Antibody substitutions against the ribosomal silencing factor RsfS

A tryptophan on a strand of bacterial RsfS offers its broad ring to a binder, with hydrophobic side chains nearby and a loop of threonines and aspartates further along. Here an antibody Fv is varied against that surface. All structures and changes in binding are computed predictions, not measurements.

Target: MTNLATKNSDNLREIILEGLSDGKASDLKVFEVRDLTTIADYMVIATGTSTRQVKALSQRVSTLVKDAGYLVHGIEGEIGYEWVLVDVGDVLVHIMHPDTRAFYQLERLWESHVGT

Starting design: VH: DVQLQESGPSLVKPSQTLSLTCSVTGDPDGVQLISWIRKFPGNRLEYMGYVFVYGAPYYNPSLKSRISITRDTSKNQYYLDLNSVTTEDTATYYCANNSPPYWGQGTLVTVSA VL: DIVLTQSPATLSVTPGNSVSLSCRASQSIGDKLHWYQQKSHESPRLLIKYASELESGIPSRFRGRGRGTRFRLSINSVETEDFGMYFCQQGLNRSFTFGGGTKLEIK

Predicted structure:
Amino acid sequence: MTNLATKNSDNLREIILEGLSDGKASDLKVFEVRDLTTIADYMVIATGTSTRQVKALSQRVSTLVKDAGYLVHGIEGEIGYEWVLVDVGDVLVHIMHPDTRAFYQLERLWESHVGT
Amino acid sequence: DVQLQESGPSLVKPSQTLSLTCSVTGDPDGVQLISWIRKFPGNRLEYMGYVFVYGAPYYNPSLKSRISITRDTSKNQYYLDLNSVTTEDTATYYCANNSPPYWGQGTLVTVSA
Amino acid sequence: DIVLTQSPATLSVTPGNSVSLSCRASQSIGDKLHWYQQKSHESPRLLIKYASELESGIPSRFRGRGRGTRFRLSINSVETEDFGMYFCQQGLNRSFTFGGGTKLEIK
């Protein structure tokens, strides 16, 4: 098997969760979404308490994922840092300011699949 | 439930810009991202790109110089612009929600002089 | 560039018989292969996700299998409503490339 064929999205998820935790993200939520969509295996939603922390968390996740040998397909929201999406393929990482997270309530899309 | 409907011109002249609208009704807050896909005569499908509800779009590299996908969240509308069209852009154009995976009915666009 | 090659291009079958459609990827895509059906005058619909996971509401006569570069869609006891186009799509990278399709038609 090639490295692409054997990449474990669970391992990628854990790298991302550990990085967000080390960066002091709050209200970390993980949704298993393979049953609902084909765009990713996991959605991770985290809160940064300021736009500065949102920026720092997004940079931390991007660096850790790249250093672990995974491709970052894109990063969106880098102008205002109220909502940053880090697209790592199998895992989509939403890092949001508290007000923005409360307003959009992205978890609603995935509530039936809230993990453990 | 989410409903998607494509609208726009059915005939566009070569070198013009093809502009389409995807209107989201039913449960527009249930949309995470909107994709555009086209089906050519002869049944070949091409994924054109997507736009996330709150984010920048992604474009298929083969179209990147000509394509723009945008949105107006206040109207629950998503837009496709394809510049400098040729007869090879004749296709049925679909918008689709990827979660859950619903497709619009599609709209045929003919590019003809 | 991930290329998906579907075969055969056309498959003729008598209702009640079983068929198998092939999709081959130019590189390993793990289980990131999805199957769509498009009947005449309808939009595509998702049948199988992640190579083998049946989408909600799809009849159990549809089955997917495969991993890596070789994938198959099987239809056990084809019904008249099953005729149409079948497409595979890779979900490994963001180009989301489709195969060229297999037309399933009545014999």
């Amino acid at each position: 098997m090639t490295n692409l064929a054997t990449k474990n999205s669970d391992n990628l998820r854990e790298i991302i969760l550990e990085g967000l935790s080390d960066g002091k993200a709050s209200d970390l939520k993980v949704f298993e979404v393979r049953d609902l969509t084909t765009i990713a295996d996991y959605m991770v939603i985290a809160t940064g308490t300021s736009t500065r922390q949102v920026k720092a968390l997004s940079q931390r996740v991007s660096t850790l994922v790249k250093d672990a040998g995974y491709l970052v397909h894109g990063i969106e929201g880098e102008i205002g840092y109220e909502w940053v999406l880090v697209d790592v393929g199998d895992v989509l990482v939403h890092i949001m300011h508290p007000d923005t997270r409360a307003f959009y309530q992205l978890e609603r899309l995935w509530e039936s699949h809230v993990g453990t | 439930d989410v409903q998607l409907q494509e609208s726009g011109p059915s005939l566009v002249k070569p070198s013009q810009t093809l502009s389409l609208t995807c209107s989201v009704t039913g449960d527009p807050d249930g949309v995470q991202l909107i994709s555009w896909i086209r089906k050519f005569p002869g049944n070949r499908l091409e994924y054109m790109g997507y736009v996330f509800v709150y984010g920048a779009p992604y474009y298929n590299p083969s179209l990147k110089s000509r394509i723009s996908i945008t949105r107006d969240t206040s109207k629950n509308q998503y837009y496709l612009d394809l510049n400098s069209v040729t007869t090879e852009d004749t296709a049925t154009y679909y918008c689709a929600n990827n979660s859950p995976p619903y497709w619009g009915q599609g709209t045929l666009v003919t590019v003809s002089a | 560039d991930i290329v998906l090659t579907q075969s055969p291009a056309t498959l003729s079958v008598t209702p009640g018989n079983s068929v198998s459609l092939s999709c081959r990827a130019s590189q390993s895509i793990g289980d990131k292969l999805h199957w769509y059906q498009q009947k005449s005058h309808e939009s595509p619909r998702l049948l199988i996700k992640y190579a083998s996971e049946l989408e909600s509401g799809i009849p159990s006569r549809f089955r997917g299998r495969g991993r890596g570069t070789r994938f198959r869609l099987s239809i056990n006891s084809v019904e008249t409503e099953d005729f149409g186009m079948y497409f595979c799509q890779q979900g490994l990278n963001r180009s989301f490339t489709f195969g060229g399709g297999t037309k399933l038609e009545i014999k």

Antibody residues are marked heavy or light and numbered sequentially along each chain; all others belong to the target.

Trial 1. What do heavy G30S and N98Q with light L92G and S95P do?

Result: The modelled interaction gets much stronger, and this becomes the running best. In CDR-H3, heavy Asn98 made a backbone hydrogen bond to Thr37 and packed on Ile39; the longer glutamine hydrogen-bonds to Thr37 and Thr38. The other new residues make no steady contact. The pose also shifts, bringing heavy Phe52 against Ile39, Met43 and Trp110, so no single substitution earns the credit.

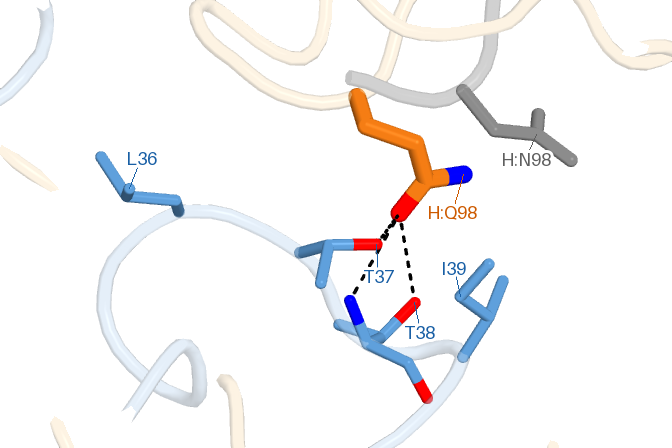
Heavy N98Q beside Thr37 and Thr38, with the old side chain gray, the new one orange and target residues blue. These views use one predicted model apiece and draw its polar contacts as dashes; a bond that most other predictions lack is treated as absent in the text.

Trial 2. How do heavy L33R and Y54H with light S28L fare?

Result: The modelled interaction is far weaker, with no reliable pose. Heavy Leu33 (CDR-H1) lay on Ile39, and heavy Tyr54 (CDR-H2) among Trp83, His94, Tyr104, Leu106 and Leu109. A charge and a smaller ring probably suit these largely hydrophobic surroundings poorly.

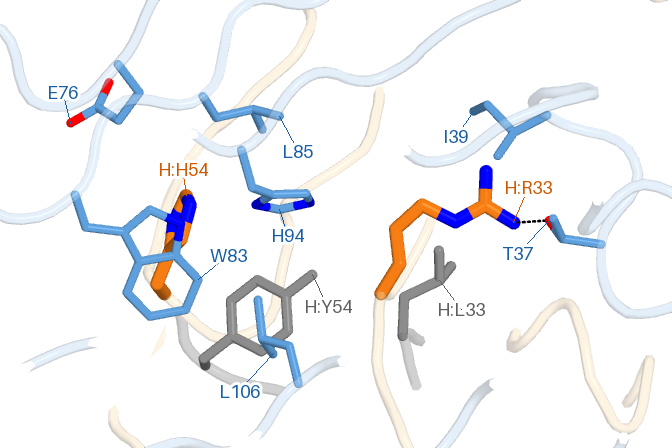
Heavy Y54H and L33R near Ile39, Trp83 and His94.

Trial 3. What about heavy Q32I and Q98N with light D31S and K32R?

Result: The modelled interaction holds roughly level, and the running best stays. Heavy Ile32 extends the glutamine's Trp110 contact to Leu36, Leu109 and His113, while light Arg32 keeps the lysine's salt bridges to Asp41 and Asp90. Heavy Asn98 loses the threonine hydrogen bonds and light Ser31 the Arg34 salt bridge. Gains and losses may cancel.

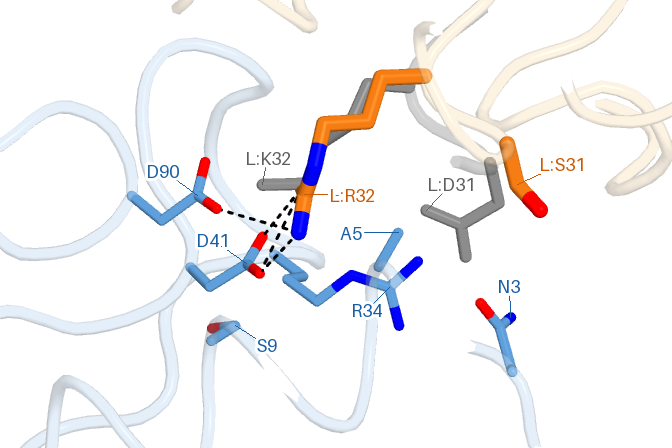
Light K32R and D31S near Arg34, Asp41 and Asp90.

Trial 4. What follows from heavy Y54H with light N93W and R94L?

Result: A much weaker modelled interaction, with uncertain placement. Heavy Tyr54 is again replaced, and leucine cannot reproduce the salt bridge from light Arg94 (CDR-L3) to Asp87. Either loss could matter, as could the tryptophan's bulk.

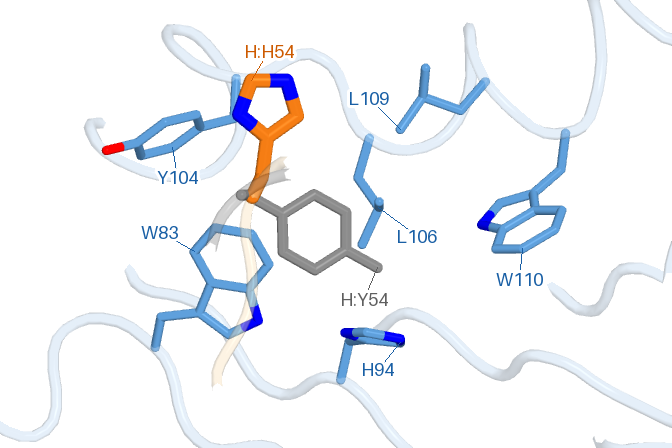
Heavy Y54H, laid onto the earlier design's pose, near Trp83, His94 and Tyr104.

Trial 5. How about heavy F52V, Y54I and P57H with light K32N?

Result: The modelled interaction weakens sharply, and no trustworthy pose emerges. CDR-H2 gives up two rings, including heavy Phe52, which covered Ile39, Met43, Leu92 and Trp110. Shorter, branched side chains probably fill this space less well, and the charge that paired with Asp41 and Asp90 is gone too.

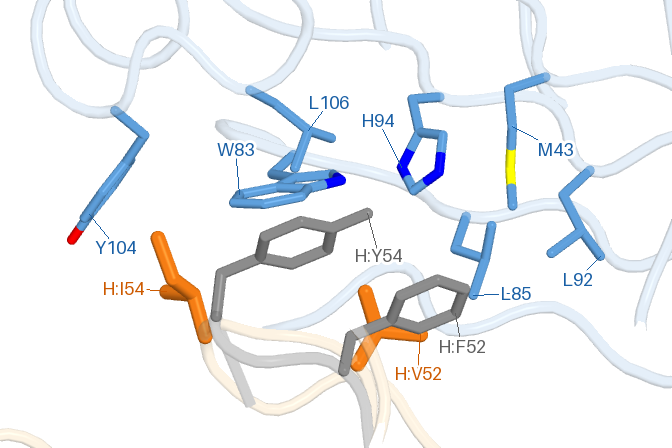
Heavy Y54I and F52V near Met43, Trp83 and Leu92.

Trial 6. What does heavy P100M do alone?

Result: It weakens the modelled interaction. Neither residue steadily touches the target, yet heavy Gln98 loses hydrogen bonds to Thr37 and the Thr38 backbone. The rigid proline may hold CDR-H3 in shape.

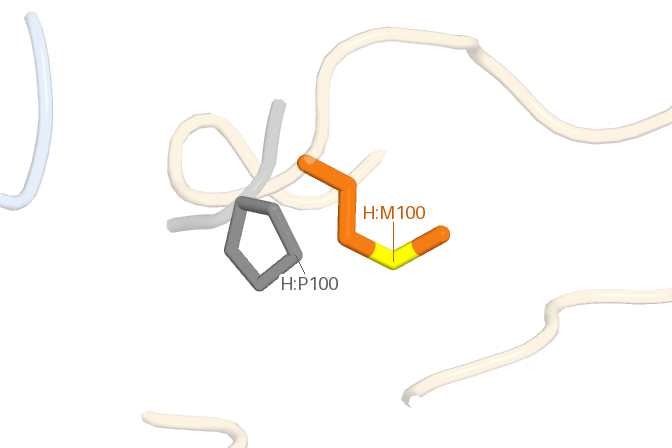
Heavy P100M, with no target residue close enough to draw.

Trial 7. And heavy Q32G alone?

Result: The modelled interaction gets weaker. The CDR-H1 glutamine rested on Trp110, whereas glycine only grazes Leu109. Heavy Phe52 and Tyr54 also lose some packing, suggesting an effect beyond the missing side chain.

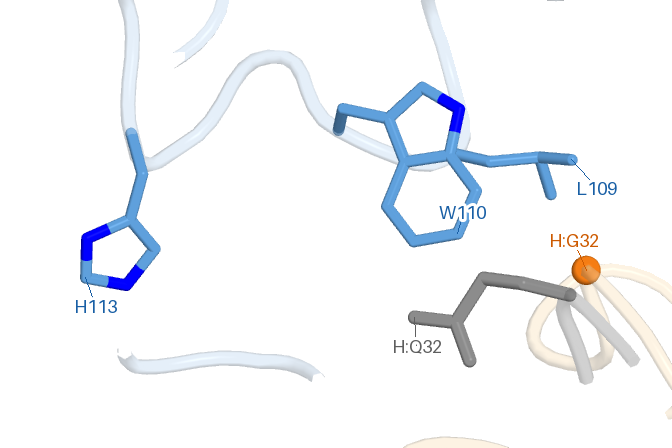
Heavy Q32G near Leu109, Trp110 and His113.

Trial 8. What happens with heavy S30G, Q32Y and Q98N plus light D31S?

Result: The outcome is a weaker modelled interaction. Heavy Tyr32 reaches Met43 and Leu109 as well as Trp110, but the pose shifts and heavy Phe52 leaves Ile39 and Trp110. Losing the Thr38 hydrogen bonds and light Asp31's salt bridge may also outweigh the added packing.

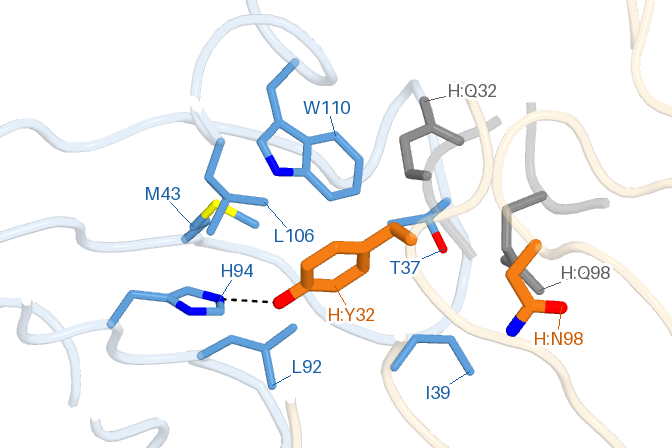
Heavy Q32Y and Q98N near Thr37, Met43 and Trp110.

Trial 9. How do heavy Y50F and P57S with light K32D and E53I compare?

Result: The modelled interaction becomes much weaker. In CDR-L1, light Lys32 bridged Asp41 and Asp90; aspartate instead puts a negative charge beside Asp90, a likely cause. Light Ile53 also drops the glutamate's salt bridge to Arg34, while the heavy substitutions preserve their contacts.

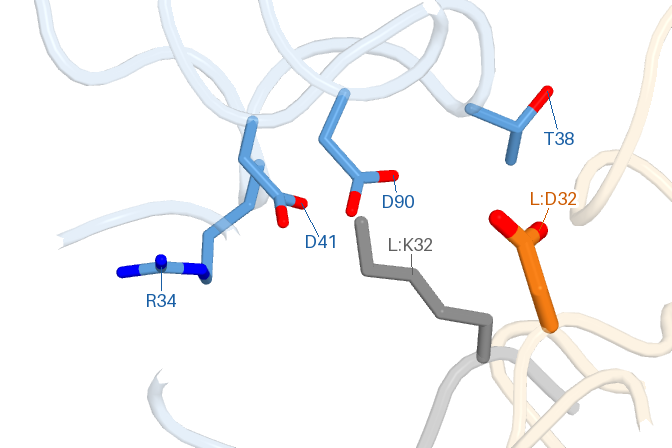
Light K32D near Arg34, Asp41 and Asp90.

Trial 10. What do heavy Q32G and P57A with light N93D do?

Result: The modelled interaction strengthens greatly, giving a new running best. Heavy Gly32 gives up Trp110, and the other two positions still only brush Glu76 and His73. However, heavy Phe52 gains His94, heavy Val53 gains Tyr104, and heavy Tyr54 forms a backbone hydrogen bond to Trp83. Since Q32G alone was unfavorable, its partners matter; perhaps removing the proline lets CDR-H2 settle.

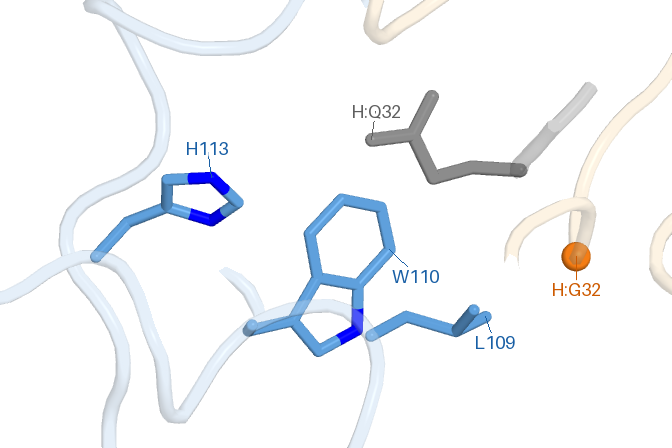
Heavy Q32G beside Leu109 and Trp110.

Trial 11. What comes of heavy A56D with light D93S and F96I?

Result: The modelled interaction is much weaker and the pose doubtful. Heavy Ala56 sat against Trp83 and Leu85, probably a poor place for a charge, especially with Glu76 nearby. The ring of light Phe96, which packed on Ile39, is also removed.

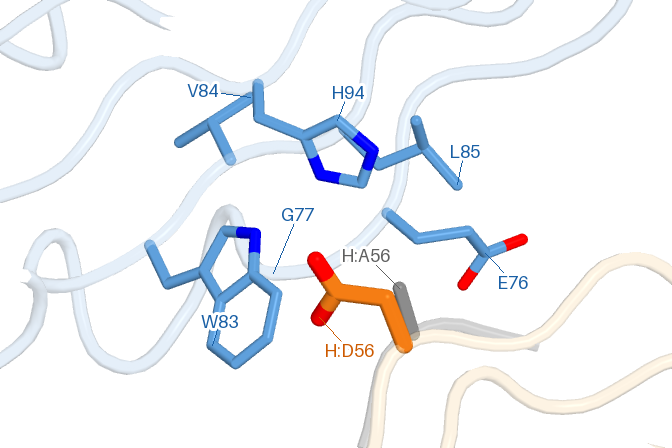
Heavy A56D near Glu76, Trp83 and Leu85.

Trial 12. What does light E53T do alone?

Result: The modelled interaction is essentially unchanged, and the substitution is not kept. The CDR-L2 glutamate paired with Arg34 but also sat near Asp35; threonine contacts neither. Attraction and repulsion may have been balanced.

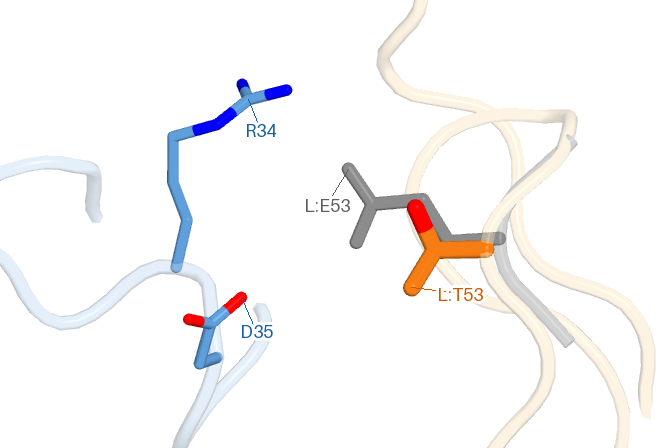
Light E53T near Arg34 and Asp35.

Trial 13. What about light K49F, E53R and R94N?

Result: They leave a far weaker modelled interaction and no dependable pose. Framework residue light Lys49 lay against Asp35, light Arg53 could repel Arg34, and light Asn94 lacks the charge that paired with Asp87. Their effects cannot be separated.

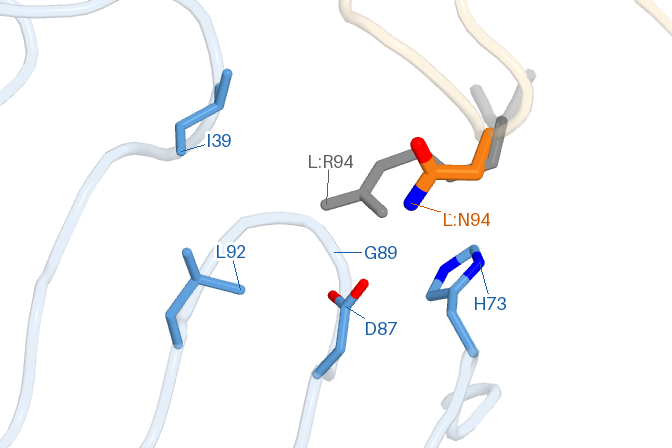
Light R94N near His73, Asp87 and Gly89.

Trial 14. How do heavy Y54W, G55V and Y58T with light R94Y fare?

Result: The modelled interaction weakens greatly. Heavy Trp54 keeps Trp83 and Tyr104 but loses the tyrosine's hydrogen bonds and its packing on His94, Met96 and Leu106. Heavy Val55 meets Trp83 and Leu85, apparently displacing heavy Ala56. Light Tyr94 retains His73 but cannot form the Asp87 salt bridge.

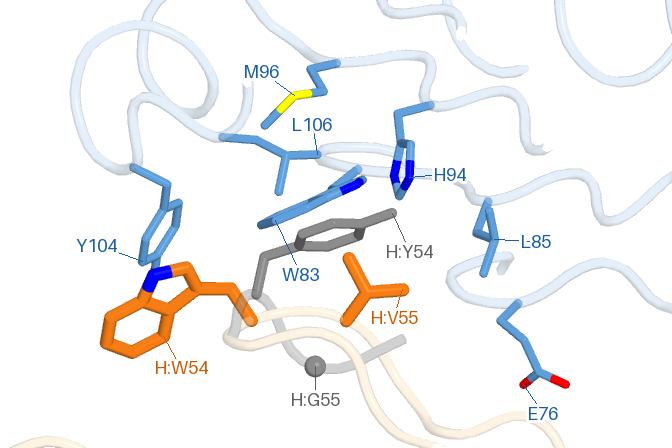
Heavy Y54W and G55V near Trp83, Leu85 and His94.

Trial 15. What follows from heavy G32Q, Q98E and P101K with light D93N?

Result: Together they weaken the modelled interaction. Heavy Gln32 regains Trp110, but heavy Tyr54 loses Met96 and its backbone bond to Trp83. Heavy Glu98 holds Thr37 without the glutamine's bond to Thr38, and heavy Lys101 makes no steady contact. Partly undoing trial 10 may unsettle CDR-H2.

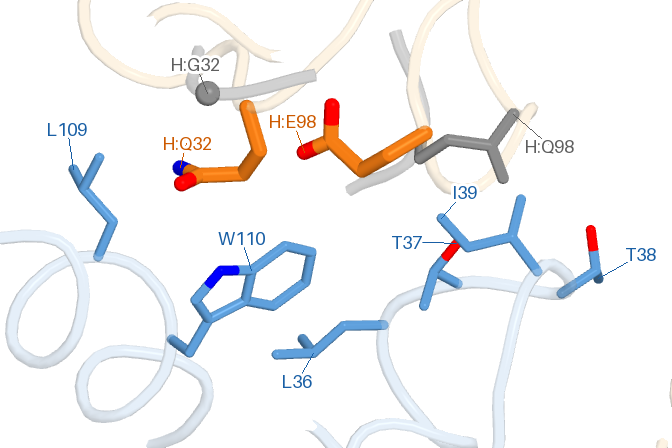
Heavy Q98E and G32Q near Thr37, Thr38 and Trp110.

Trial 16. What does heavy L33S do alone?

Result: The modelled interaction gets much weaker. Leucine packed on Ile39, which the small, polar serine scarcely reaches. CDR-H2 also loses contacts with His94, Tyr104 and Trp83, so the leucine probably supports that loop too.

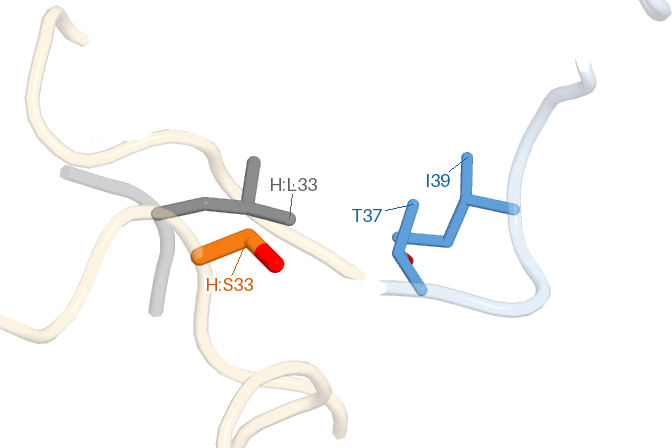
Heavy L33S near Thr37 and Ile39.

Trial 17. And heavy P101Q alone?

Result: A stronger modelled interaction makes this the running best. The CDR-H3 proline had no steady contact, and glutamine merely skims Thr38. The gain seems indirect: heavy Val31 now packs on Leu36 and Thr37 and forms a backbone hydrogen bond to Trp110, although heavy Val53 leaves Tyr104.

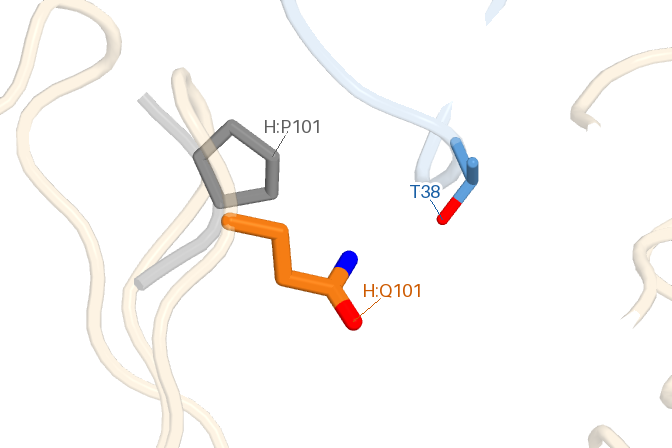
Heavy P101Q near Thr38.

Trial 18. What does heavy F52M do alone?

Result: It makes the modelled interaction far weaker. Phenylalanine touched Met43, Leu85, Leu92 and His94; methionine keeps only His94. A flat ring seems to cover this patch better than a flexible chain.

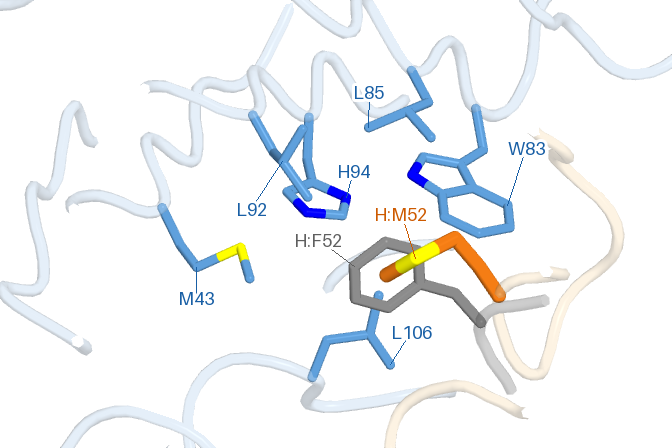
Heavy F52M near Met43, Leu85, Leu92 and His94.

The overall best comes from trial 17, with a confidently modelled interface and far stronger predicted binding than the start. It carries heavy G30S, Q32G, P57A, N98Q and P101Q, and light L92G, N93D and S95P.

Final design: VH: DVQLQESGPSLVKPSQTLSLTCSVTGDPDSVGLISWIRKFPGNRLEYMGYVFVYGAAYYNPSLKSRISITRDTSKNQYYLDLNSVTTEDTATYYCANQSPQYWGQGTLVTVSA VL: DIVLTQSPATLSVTPGNSVSLSCRASQSIGDKLHWYQQKSHESPRLLIKYASELESGIPSRFRGRGRGTRFRLSINSVETEDFGMYFCQQGGDRPFTFGGGTKLEIK

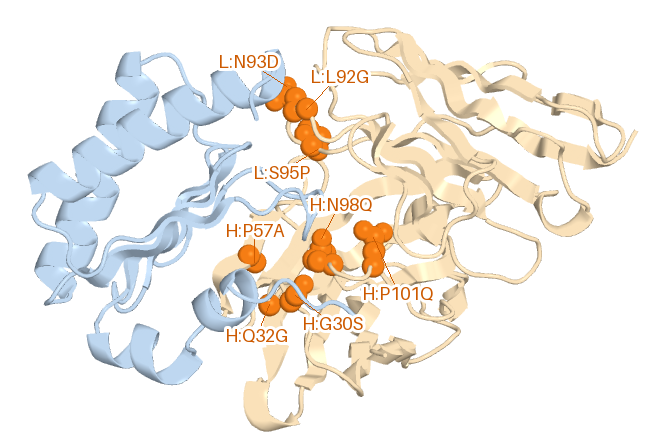
The final complex, with the target pale blue, the binder pale orange and side chains that differ from the start as orange spheres.

The predictions favor hydrophobic cover for Ile39 and the neighboring strands. Single substitutions support leucine at heavy 33 and phenylalanine at heavy 52. Tyrosine at heavy 54, against Trp83 and His94, and alanine at heavy 56 also look suitable, though they were changed only in combinations. Around the threonine and aspartate loop and nearby strands, the favored designs place heavy Gln98 at Thr37, a positive light 32 at Asp41 and Asp90, and light Arg94 at Asp87, while light 53 tolerates losing its charge.

Loop shape appears to matter too: the predictions favor proline at heavy 100, glutamine at heavy 101, and glycine at heavy 32 only alongside other substitutions. They argue against shrinking the hydrophobic anchors, putting charges against the hydrophobic patch, or facing the target's aspartates with another acid.